# Mutating an antibody Fv against a ribbon-helix-helix protein

The target, a ribbon-helix-helix domain-containing protein from Pseudomonadota: MTFVKRSLSLKGHRTSLALEPDFWAELDRIAAERSLSLAALIGMIDAERAPDQPLSSAARVFVLRALKAVPEQG

The starting Fv: VH: QVQLVQSGAEVKKPGASVKVSCKASGYRLYLGAFHWVRQAPGQGLEWMGRIFMLEGNTKYAPRLQDRVTMTRDTSTSTVYMELSSLRSEDTAVYYCARLTIGEDAYWGQGTTVTVSS VL: DVVMTQSPLSLPVTLGQPASISCKSSQSLEDDEGKNFLNWFQQRPGQSPRRLIYEGSKRASGVPDRFSGSGSGTDFTLKISRVEAEDVGVYYCMQMFFEPPTFGQGTRLEIK

Here is the predicted structure of the unmutated complex.
């Protein structure tokens, strides 16, 4: 299992987050679809997660929900 | 290809409300944000707000936040903008837009709203 | 709000000559990865805006190569190497790094 660490500015602080490459690819794509920087998208996920939920878990769950909501294309 | 089709022109009196629709068709729309931008005659572009299709979360321009409401219907891929307590200064062309960071940006054809007594 | 300042606001240009439009931001538009969240739009008379440039310097699909964008941080420039009659319109820069996104005032390009 390969994790890729990325450093992000969240709420004015540097935060490091490690996720598998496929999750980073989807987060980058969603951020682009929304006209957000990656840090802005992760910041929104961080703000909405449960207090005891790790940010990495929240990010993966966000990607899962986004993928499940997308209608299948012909 | 993405296409954004807006509802037709409206003429309103001051104090009324207007609701403009923007139907999106084409590629994968649930992940994105839809923006509303207006342009008064002879003036520049003014951002009004955006809505995320997936969650329905909104952010509005501070100048308008007490009068604007944005909603969406995921089953029809349609977003709506409602502006209440209309004033003559709200006369403008109202655009919906899908503004992706990347190659693709799509704008609706615009909806003219005229507010006159 | 982040203020976007364009200059000039009116730009008469002789057909076939270059044109240059400046856009300055009150805050840096560059993210942690060096991306600049600055767009340039063209609005022809009576039409919806059309994106020309994204990320400060990348040309959108279908945009002629006579259009180019440059700059980073707070200072951005749109250039047209040889102005054609179809280029008449108003050009806007727009930042999308901060919410709310904000536009420049617009630059009206005319053939003189």
């Amino acid at each position: 299992m390969t994790f890729v660490k990325r450093s992000l500015s969240l709420k004015g602080h540097r935060t490091s987050l490690a996720l598998e490459p496929d999750f980073w690819a989807e987060l980058d794509r969603i951020a682009a679809e929304r006209s957000l920087s990656l840090a802005a998208l992760i910041g929104m996920i961080d703000a909405e997660r449960a207090p005891d939920q790790p940010l990495s878990s929240a990010a993966r769950v966000f990607v899962l929900r986004a993928l499940k909501a997308v209608p299948e294309q012909g | 290809q993405v296409q954004l089709v807006q509802s037709g022109a409206e003429v309103k009196k001051p104090g009324a409300s207007v609701k403009v629709s923007c139907k999106a068709s084409g590629y994968r729309l649930y992940l994105g944000a839809f923006h509303w931008v207006r342009q008064a005659p002879g003036q520049g572009l003014e951002w009004m707000g955006r809505i995320f299709m997936l969650e329905g979360n909104t952010k509005y321009a501070p100048r308008l936040q007490d009068r604007v409401t944005m909603t969406r219907d995921t089953s029809t891929s349609t977003v709506y903008m409602e502006l209440s307590s209309l004033r003559s200064e709200d006369t403008a062309v109202y655009y919906c837009a899908r503004l992706t960071i990347g190659e693709d940006a799509y704008w609706g054809q615009g909806t003219t709203v005229t507010v006159s007594s | 709000d982040v203020v976007m300042t364009q200059s000039p606001l009116s730009l008469p240009v002789t057909l076939g000559q270059p044109a240059s439009i400046s856009c300055k931001s009150s805050q840096s538009l560059e993210d942690d990865e060096g991306k600049n969240f600055l767009n340039w739009f063209q609005q022809r008379p009576g039409q919806s805006p059309r994106r020309l440039i994204y990320e400060g310097s990348k040309r959108a699909s279908g945009v002629p190569d006579r259009f180019s964008g440059s700059g980073s941080g707070t200072d951005f420039t749109l250039k047209i190497s040889r102005v054609e009659a179809e280029d008449v319109g108003v050009y806007y820069c727009m930042q999308m790094f901060f919410e709310p996104p904000t536009f420049g005032q617009g630059t009206r390009l005319e053939i003189k």

The site centres on the target's helical Ala32, Glu33 and Arg34 and the following loop, Ser35 to Ser37. On one side lies a hydrophobic patch around target Ala66, Ala69 and Val70; on the other, strands present Arg6, Ser9 and Arg14.

Binder residues are marked HC (heavy chain) or LC (light chain) and numbered sequentially along each chain. All structures and binding changes here are computed predictions, not observations. Each round is compared with the working design, the best so far.

## 1. LC Phe37

The first mutation is isoleucine in place of LC Phe37, whose ring rests on target Leu36 and Ser37. Basically, it pushes predicted binding downward. No reliable pose emerges, but a smaller, branched side chain may cover this loop less well than a flat ring.

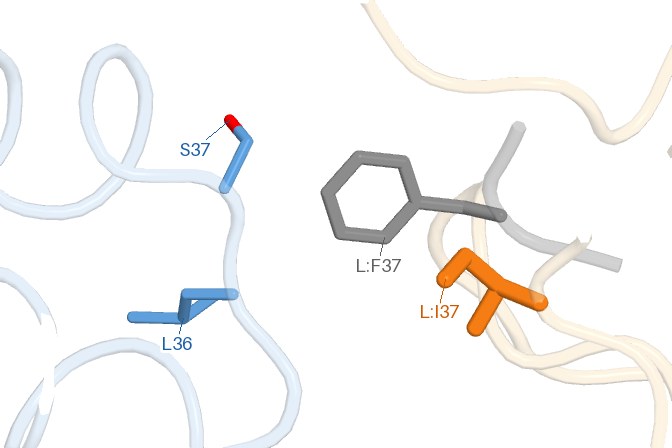
Isoleucine (orange, new) in place of LC Phe37 (gray, old), with target Leu36 and Ser37 (blue). In every panel, a dashed line is a polar contact in that particular model; a bond that most other predictions lack is treated as absent in the text.

## 2. HC Arg50 and Thr100

Threonine goes in place of HC Arg50, which grazes target Met44, and asparagine in place of HC Thr100, which lies against target Glu33. The variant shows reduced binding in the prediction. Its pose is uncertain, and the loss cannot be assigned to either mutation.

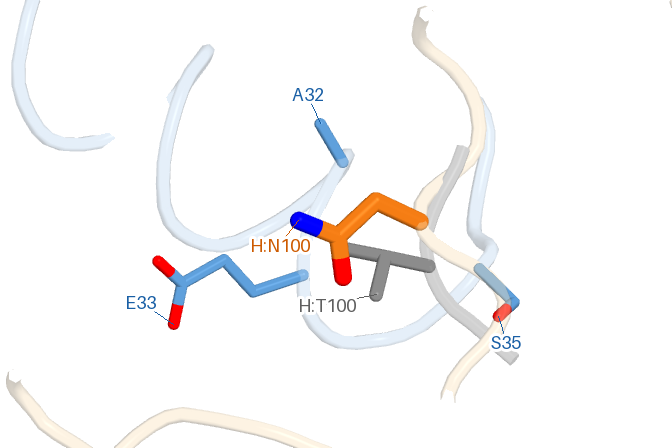
Asparagine in place of HC Thr100, with target Ala32, Glu33 and Ser35.

## 3. HC Ala33

This round puts glutamate in place of HC Ala33, which lightly contacts target Glu33 and Arg34. Computed for this mutation: much weaker binding. The new contacts are unresolved. Plausibly the longer side chain crowds the helix and brings negative charge too near target Glu33.

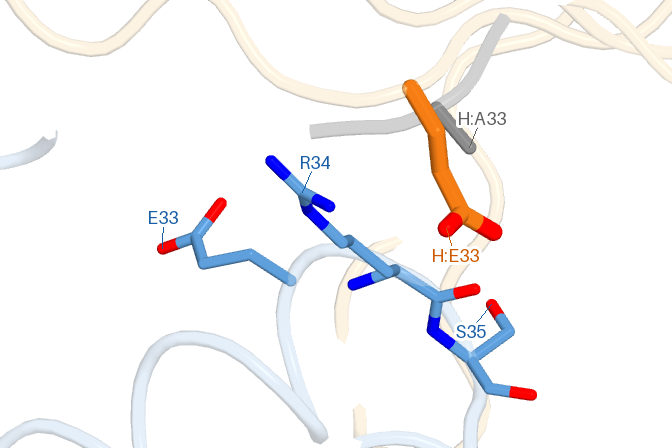
Glutamate in place of HC Ala33, overlaid on the earlier pose, with target Glu33, Arg34 and Ser35.

## 4. HC Leu31 and Glu55

The mutations are isoleucine in place of HC Leu31 and lysine in place of HC Glu55. The leucine nestles among target Ile30, Glu33, Ala66 and Val70, and its backbone hydrogen-bonds to target Arg34, with which the glutamate forms a salt bridge.

If both are made, binding is likely to be far poorer. There is no dependable pose. Lysine could repel target Arg34, and isoleucine's branching could spoil the hydrophobic fit, but the effects are not separated.

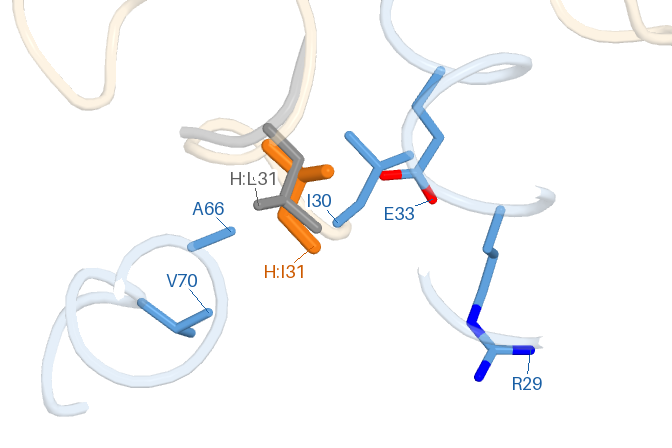
Isoleucine in place of HC Leu31, with target Ile30, Glu33, Ala66 and Val70.

## 5. HC Tyr30 and LC Glu99

Threonine goes in place of HC Tyr30, which lies across target Ala69, Val70 and Pro71, and leucine in place of LC Glu99, which has no lasting target contact. My read on the prediction: probably a gain in affinity. Both mutations enter the working design.

The threonine only brushes target Ala69 and Pro71, and the leucine finds no steady partner. HC Leu54 picks up target Ala69 and LC Asp32 picks up target Leu8, while HC Leu31 loses target Ile30. Removing the bulky ring may let the Fv settle differently, though either mutation could be responsible.

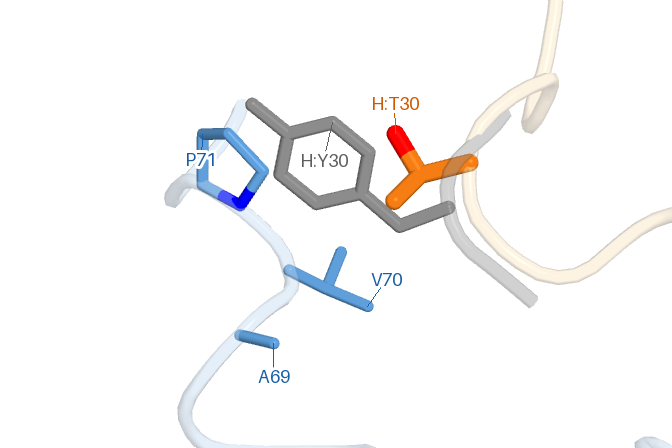
Threonine in place of HC Tyr30, with target Ala69, Val70 and Pro71.

## 6. HC Thr30, Phe52 and Glu55, and LC Asp32

Leucine goes in place of HC Thr30, and glutamine in place of each of HC Phe52, HC Glu55 and LC Asp32. On the target, the threonine skims Ala69 and Pro71, the phenylalanine leans on Arg34 and Met44, and the glutamate pairs with Arg34. The aspartate contacts target Leu8, hydrogen-bonds to the Ser9 backbone and pairs with Arg14.

Together they push modelled binding sharply downward. The variant cannot be placed with confidence. Neutralising two acids that face arginines is a likely contributor.

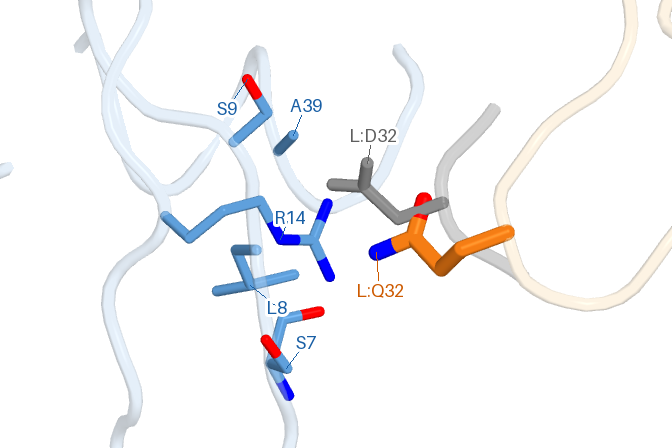
Glutamine in place of LC Asp32, overlaid on the earlier pose, with target Leu8, Ser9 and Arg14.

## 7. HC Arg98 and Leu99, and LC Asp32 and Phe37

Lysine goes in place of HC Arg98, which pairs with target Glu33, and tyrosine in place of HC Leu99, whose backbone bonds to target Ser35. With them come tryptophan in place of LC Asp32, the partner of target Leu8, Ser9 and Arg14, and asparagine in place of LC Phe37, which covers target Leu36 and Ser37.

This variant shows greatly reduced predicted binding. No trustworthy structure is available, but losing both the acid and the phenyl ring may undo much of the LC's hold.

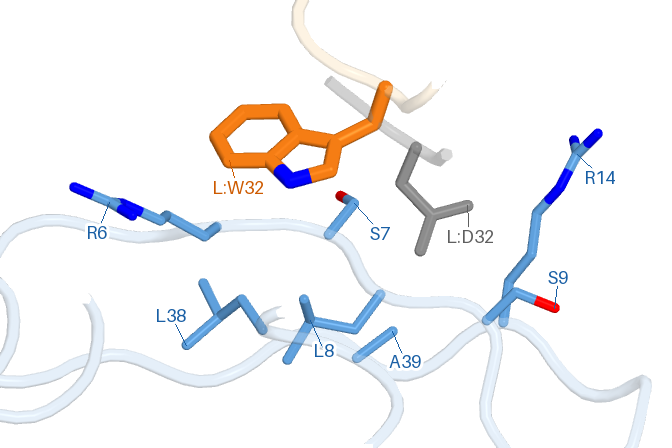
Tryptophan in place of LC Asp32, with target Arg6, Leu8, Ser9 and Arg14.

## 8. LC Pro101

Next is histidine in place of LC Pro101, which makes no persistent target contact. Computed for the histidine: essentially unaltered binding, so proline stays. The new side chain also lacks a steady partner. Shifts elsewhere may cancel out: HC Asn57 gains a hydrogen bond to target Glu48, for example, while LC Phe97 loses target Ser37.

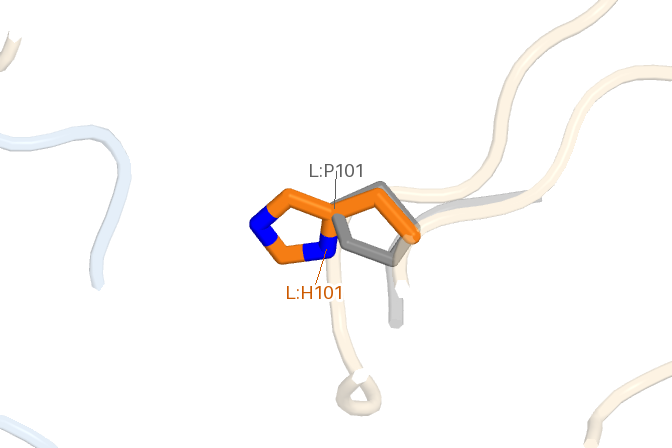
Histidine in place of LC Pro101, with no target residue near enough to draw.

## 9. HC Ile101

Threonine goes in place of HC Ile101, which sits against target Ser35 and Leu36 and shares a backbone-to-backbone hydrogen bond with target Ala32. With this mutation, binding is expected to be far better, and it joins the working design.

Threonine keeps those contacts and adds a hydrogen bond to the target Leu36 backbone. A small hydroxyl-bearing side chain probably suits the loop's exposed backbone better than a hydrocarbon does. The gain comes even though HC Arg98 loses its salt bridge and LC Phe37 leaves target Leu36.

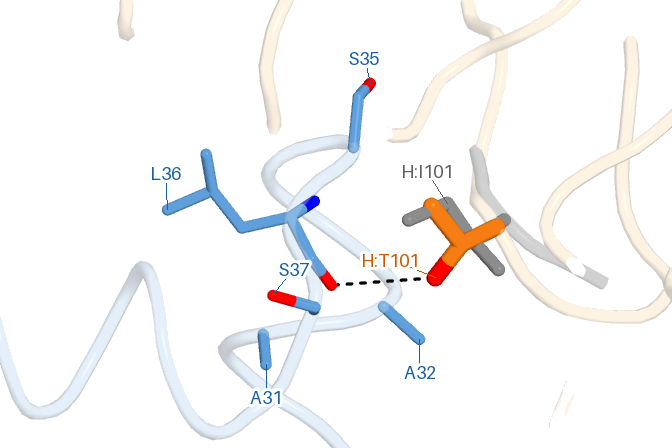
Threonine in place of HC Ile101, with target Ala32, Ser35 and Leu36.

## 10. HC Arg98

The mutation is glutamine in place of HC Arg98, now only in marginal contact with target Glu33. I read the computed result as a probable loss in affinity. Glutamine makes no stable target contact. A positive charge near target Glu33 may help even without a firm salt bridge.

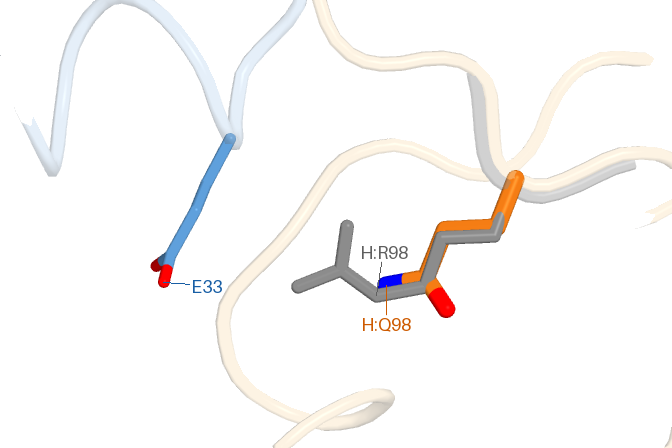
Glutamine in place of HC Arg98, with target Glu33.

## 11. HC Gly32

Asparagine goes in place of HC Gly32, which just reaches target Glu33. Basically, predicted binding does not move, and glycine stays. Asparagine hydrogen-bonds to the target Glu33 backbone, while HC Thr30 loses contact with target Pro71. The new bond may only repay the cost of stripping water from the amide.

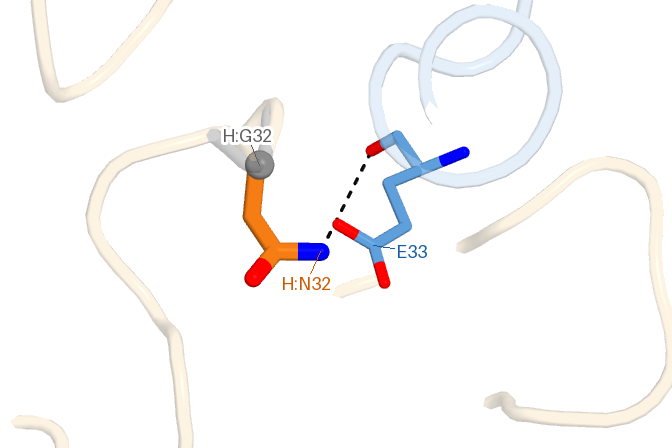
Asparagine in place of HC Gly32, with target Glu33.

## 12. HC Gly32 and Thr101

Asparagine in place of HC Gly32, beside target Glu33, now comes with valine in place of HC Thr101, which bonds to the backbones of target Ala32 and Leu36. The double variant shows much lower modelled binding.

Valine keeps the Ala32 bond and the packing but lacks the Leu36 bond, and asparagine merely grazes target Glu33. Since asparagine alone is neutral, valine is the likely cause. It has threonine's shape with a methyl for the hydroxyl, which suggests that polarity matters here.

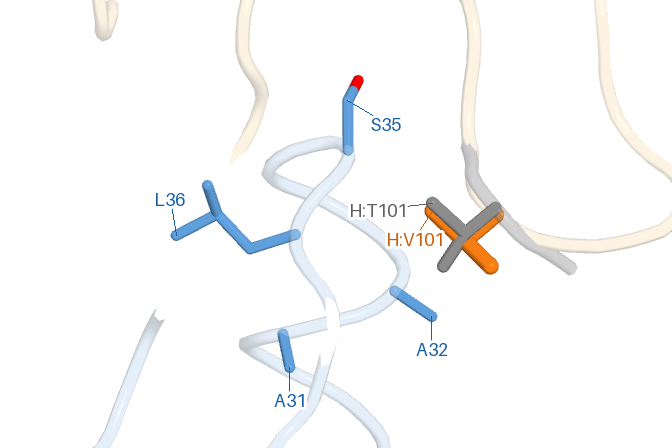
Valine in place of HC Thr101, with target Ala32, Ser35 and Leu36.

## 13. LC Phe37

This round tests leucine in place of LC Phe37, which now rests on target Ser37. Computed for leucine: weaker binding. It still meets target Ser37, and HC Arg98 regains its salt bridge, but HC Thr100 loses target Ala32 and HC Thr101 loses its bond to target Leu36. With isoleucine also disfavored, the ring may help position the neighbouring HC loop.

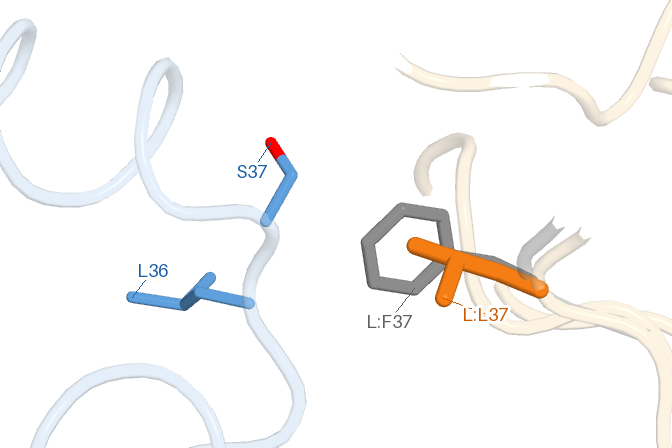
Leucine in place of LC Phe37, with target Leu36 and Ser37.

## 14. HC Leu54 and Thr100

Phenylalanine goes in place of HC Leu54, which touches target Ala69, and valine in place of HC Thr100, which lies against target Ala32 and Glu33. If both are made, binding is predicted to be poorer.

Both new residues keep those contacts, but HC Thr30 loses target Pro71 and HC Thr101 loses its bond to target Leu36. The cost may be indirect, and could come from either mutation.

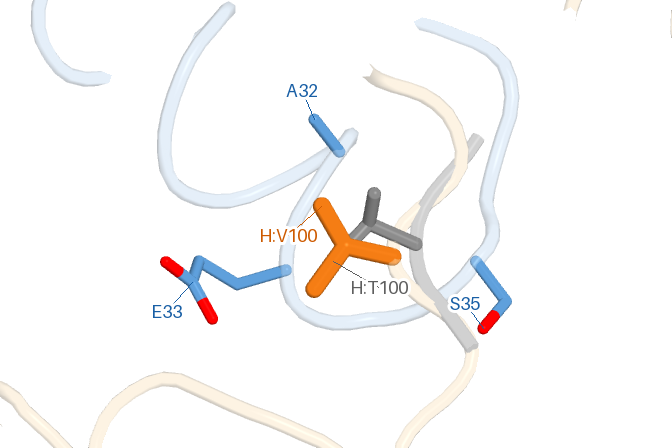
Valine in place of HC Thr100, with target Ala32, Glu33 and Ser35.

## 15. HC Leu54 and Glu55

Glycine goes in place of HC Leu54, which abuts target Ala69, and aspartate in place of HC Glu55, the salt-bridge partner of target Arg34. My read on the model: probably a loss in affinity.

Glycine has no steady contact, aspartate scarcely reaches target Arg34, and HC Leu31 loses its backbone bond to that arginine. Both replacements seem too short, and a restored salt bridge from HC Arg98 does not make up the difference.

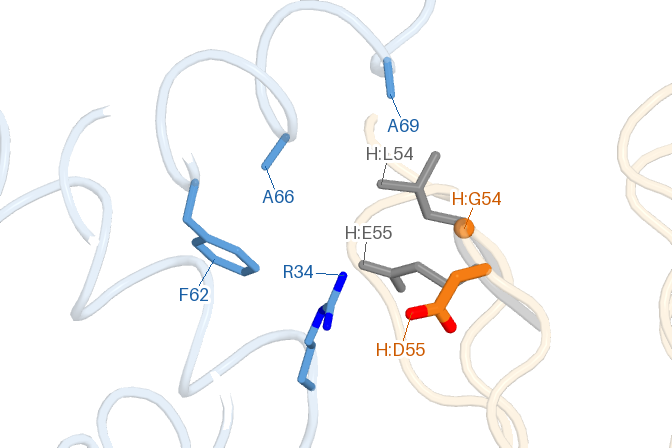
Glycine in place of HC Leu54 and aspartate in place of HC Glu55, with target Arg34, Phe62, Ala66 and Ala69.

## 16. HC Gly32, and LC Asn36, Leu99 and Pro101

Alanine goes in place of HC Gly32, which skims target Glu33. Three residues without steady target contacts also change: glutamine in place of LC Asn36, the original glutamate in place of LC Leu99, and histidine in place of LC Pro101. The set pushes predicted binding upward, and all four are kept.

Histidine now hydrogen-bonds to the target Ser35 backbone. Alanine brushes target Glu33, glutamate brushes target Leu36 and Met44, and glutamine finds no lasting partner. HC Arg98 recovers its salt bridge, while HC Thr101 loses its bond to target Leu36, so that bond seems dispensable here. Histidine alone is neutral in round 8, so any benefit from it probably depends on its surroundings, and no single mutation can be credited.

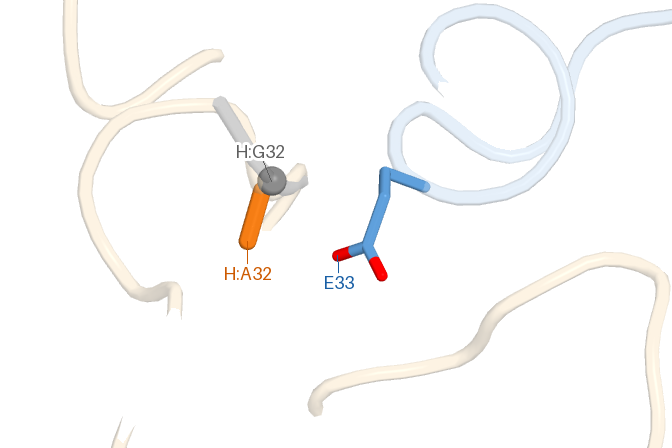
Alanine in place of HC Gly32, with target Glu33.

## What this target wants from a binder

The best design overall comes from round 16: VH: QVQLVQSGAEVKKPGASVKVSCKASGYRLTLAAFHWVRQAPGQGLEWMGRIFMLEGNTKYAPRLQDRVTMTRDTSTSTVYMELSSLRSEDTAVYYCARLTTGEDAYWGQGTTVTVSS VL: DVVMTQSPLSLPVTLGQPASISCKSSQSLEDDEGKQFLNWFQQRPGQSPRRLIYEGSKRASGVPDRFSGSGSGTDFTLKISRVEAEDVGVYYCMQMFFEPHTFGQGTRLEIK

It is predicted to bind far better than the start, from which it differs by HC Thr30, Ala32 and Thr101 and LC Gln36 and His101.

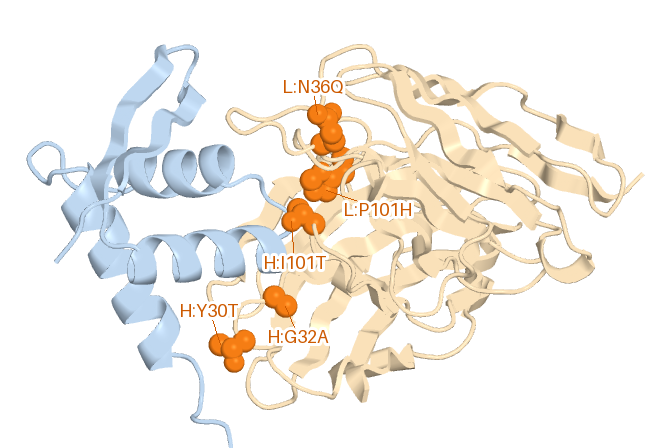
The final complex, with the target pale blue, the binder pale orange and side chains that differ from the start as orange spheres.

At the centre, the predictions favor polar partners for target Ala32 to Leu36. The clearest preference is at HC 101, where threonine far outranks isoleucine and apparently valine. HC His35, the HC Leu99 backbone and LC His101 all hydrogen-bond to target Ser35. Beside target Ser37, LC 37 does better with an aromatic ring than with leucine or isoleucine.

Around this core, the predictions favor matched charges: HC Glu55 with target Arg34, HC Arg98 with target Glu33, and LC Asp32 with target Arg14. LC Glu33 pairs with target Arg6 but is untested. HC Leu31, Phe52 and Leu54 supply hydrophobic packing, and HC Thr100 lies along the central helix. Of all these, only HC Arg98 is mutated alone, so the other preferences are less certain.

The computed results argue against glutamate at the compact HC Ala33 position, hydrocarbon side chains at HC 101, and neutralising, reversing or shortening the charged side chains that meet the target.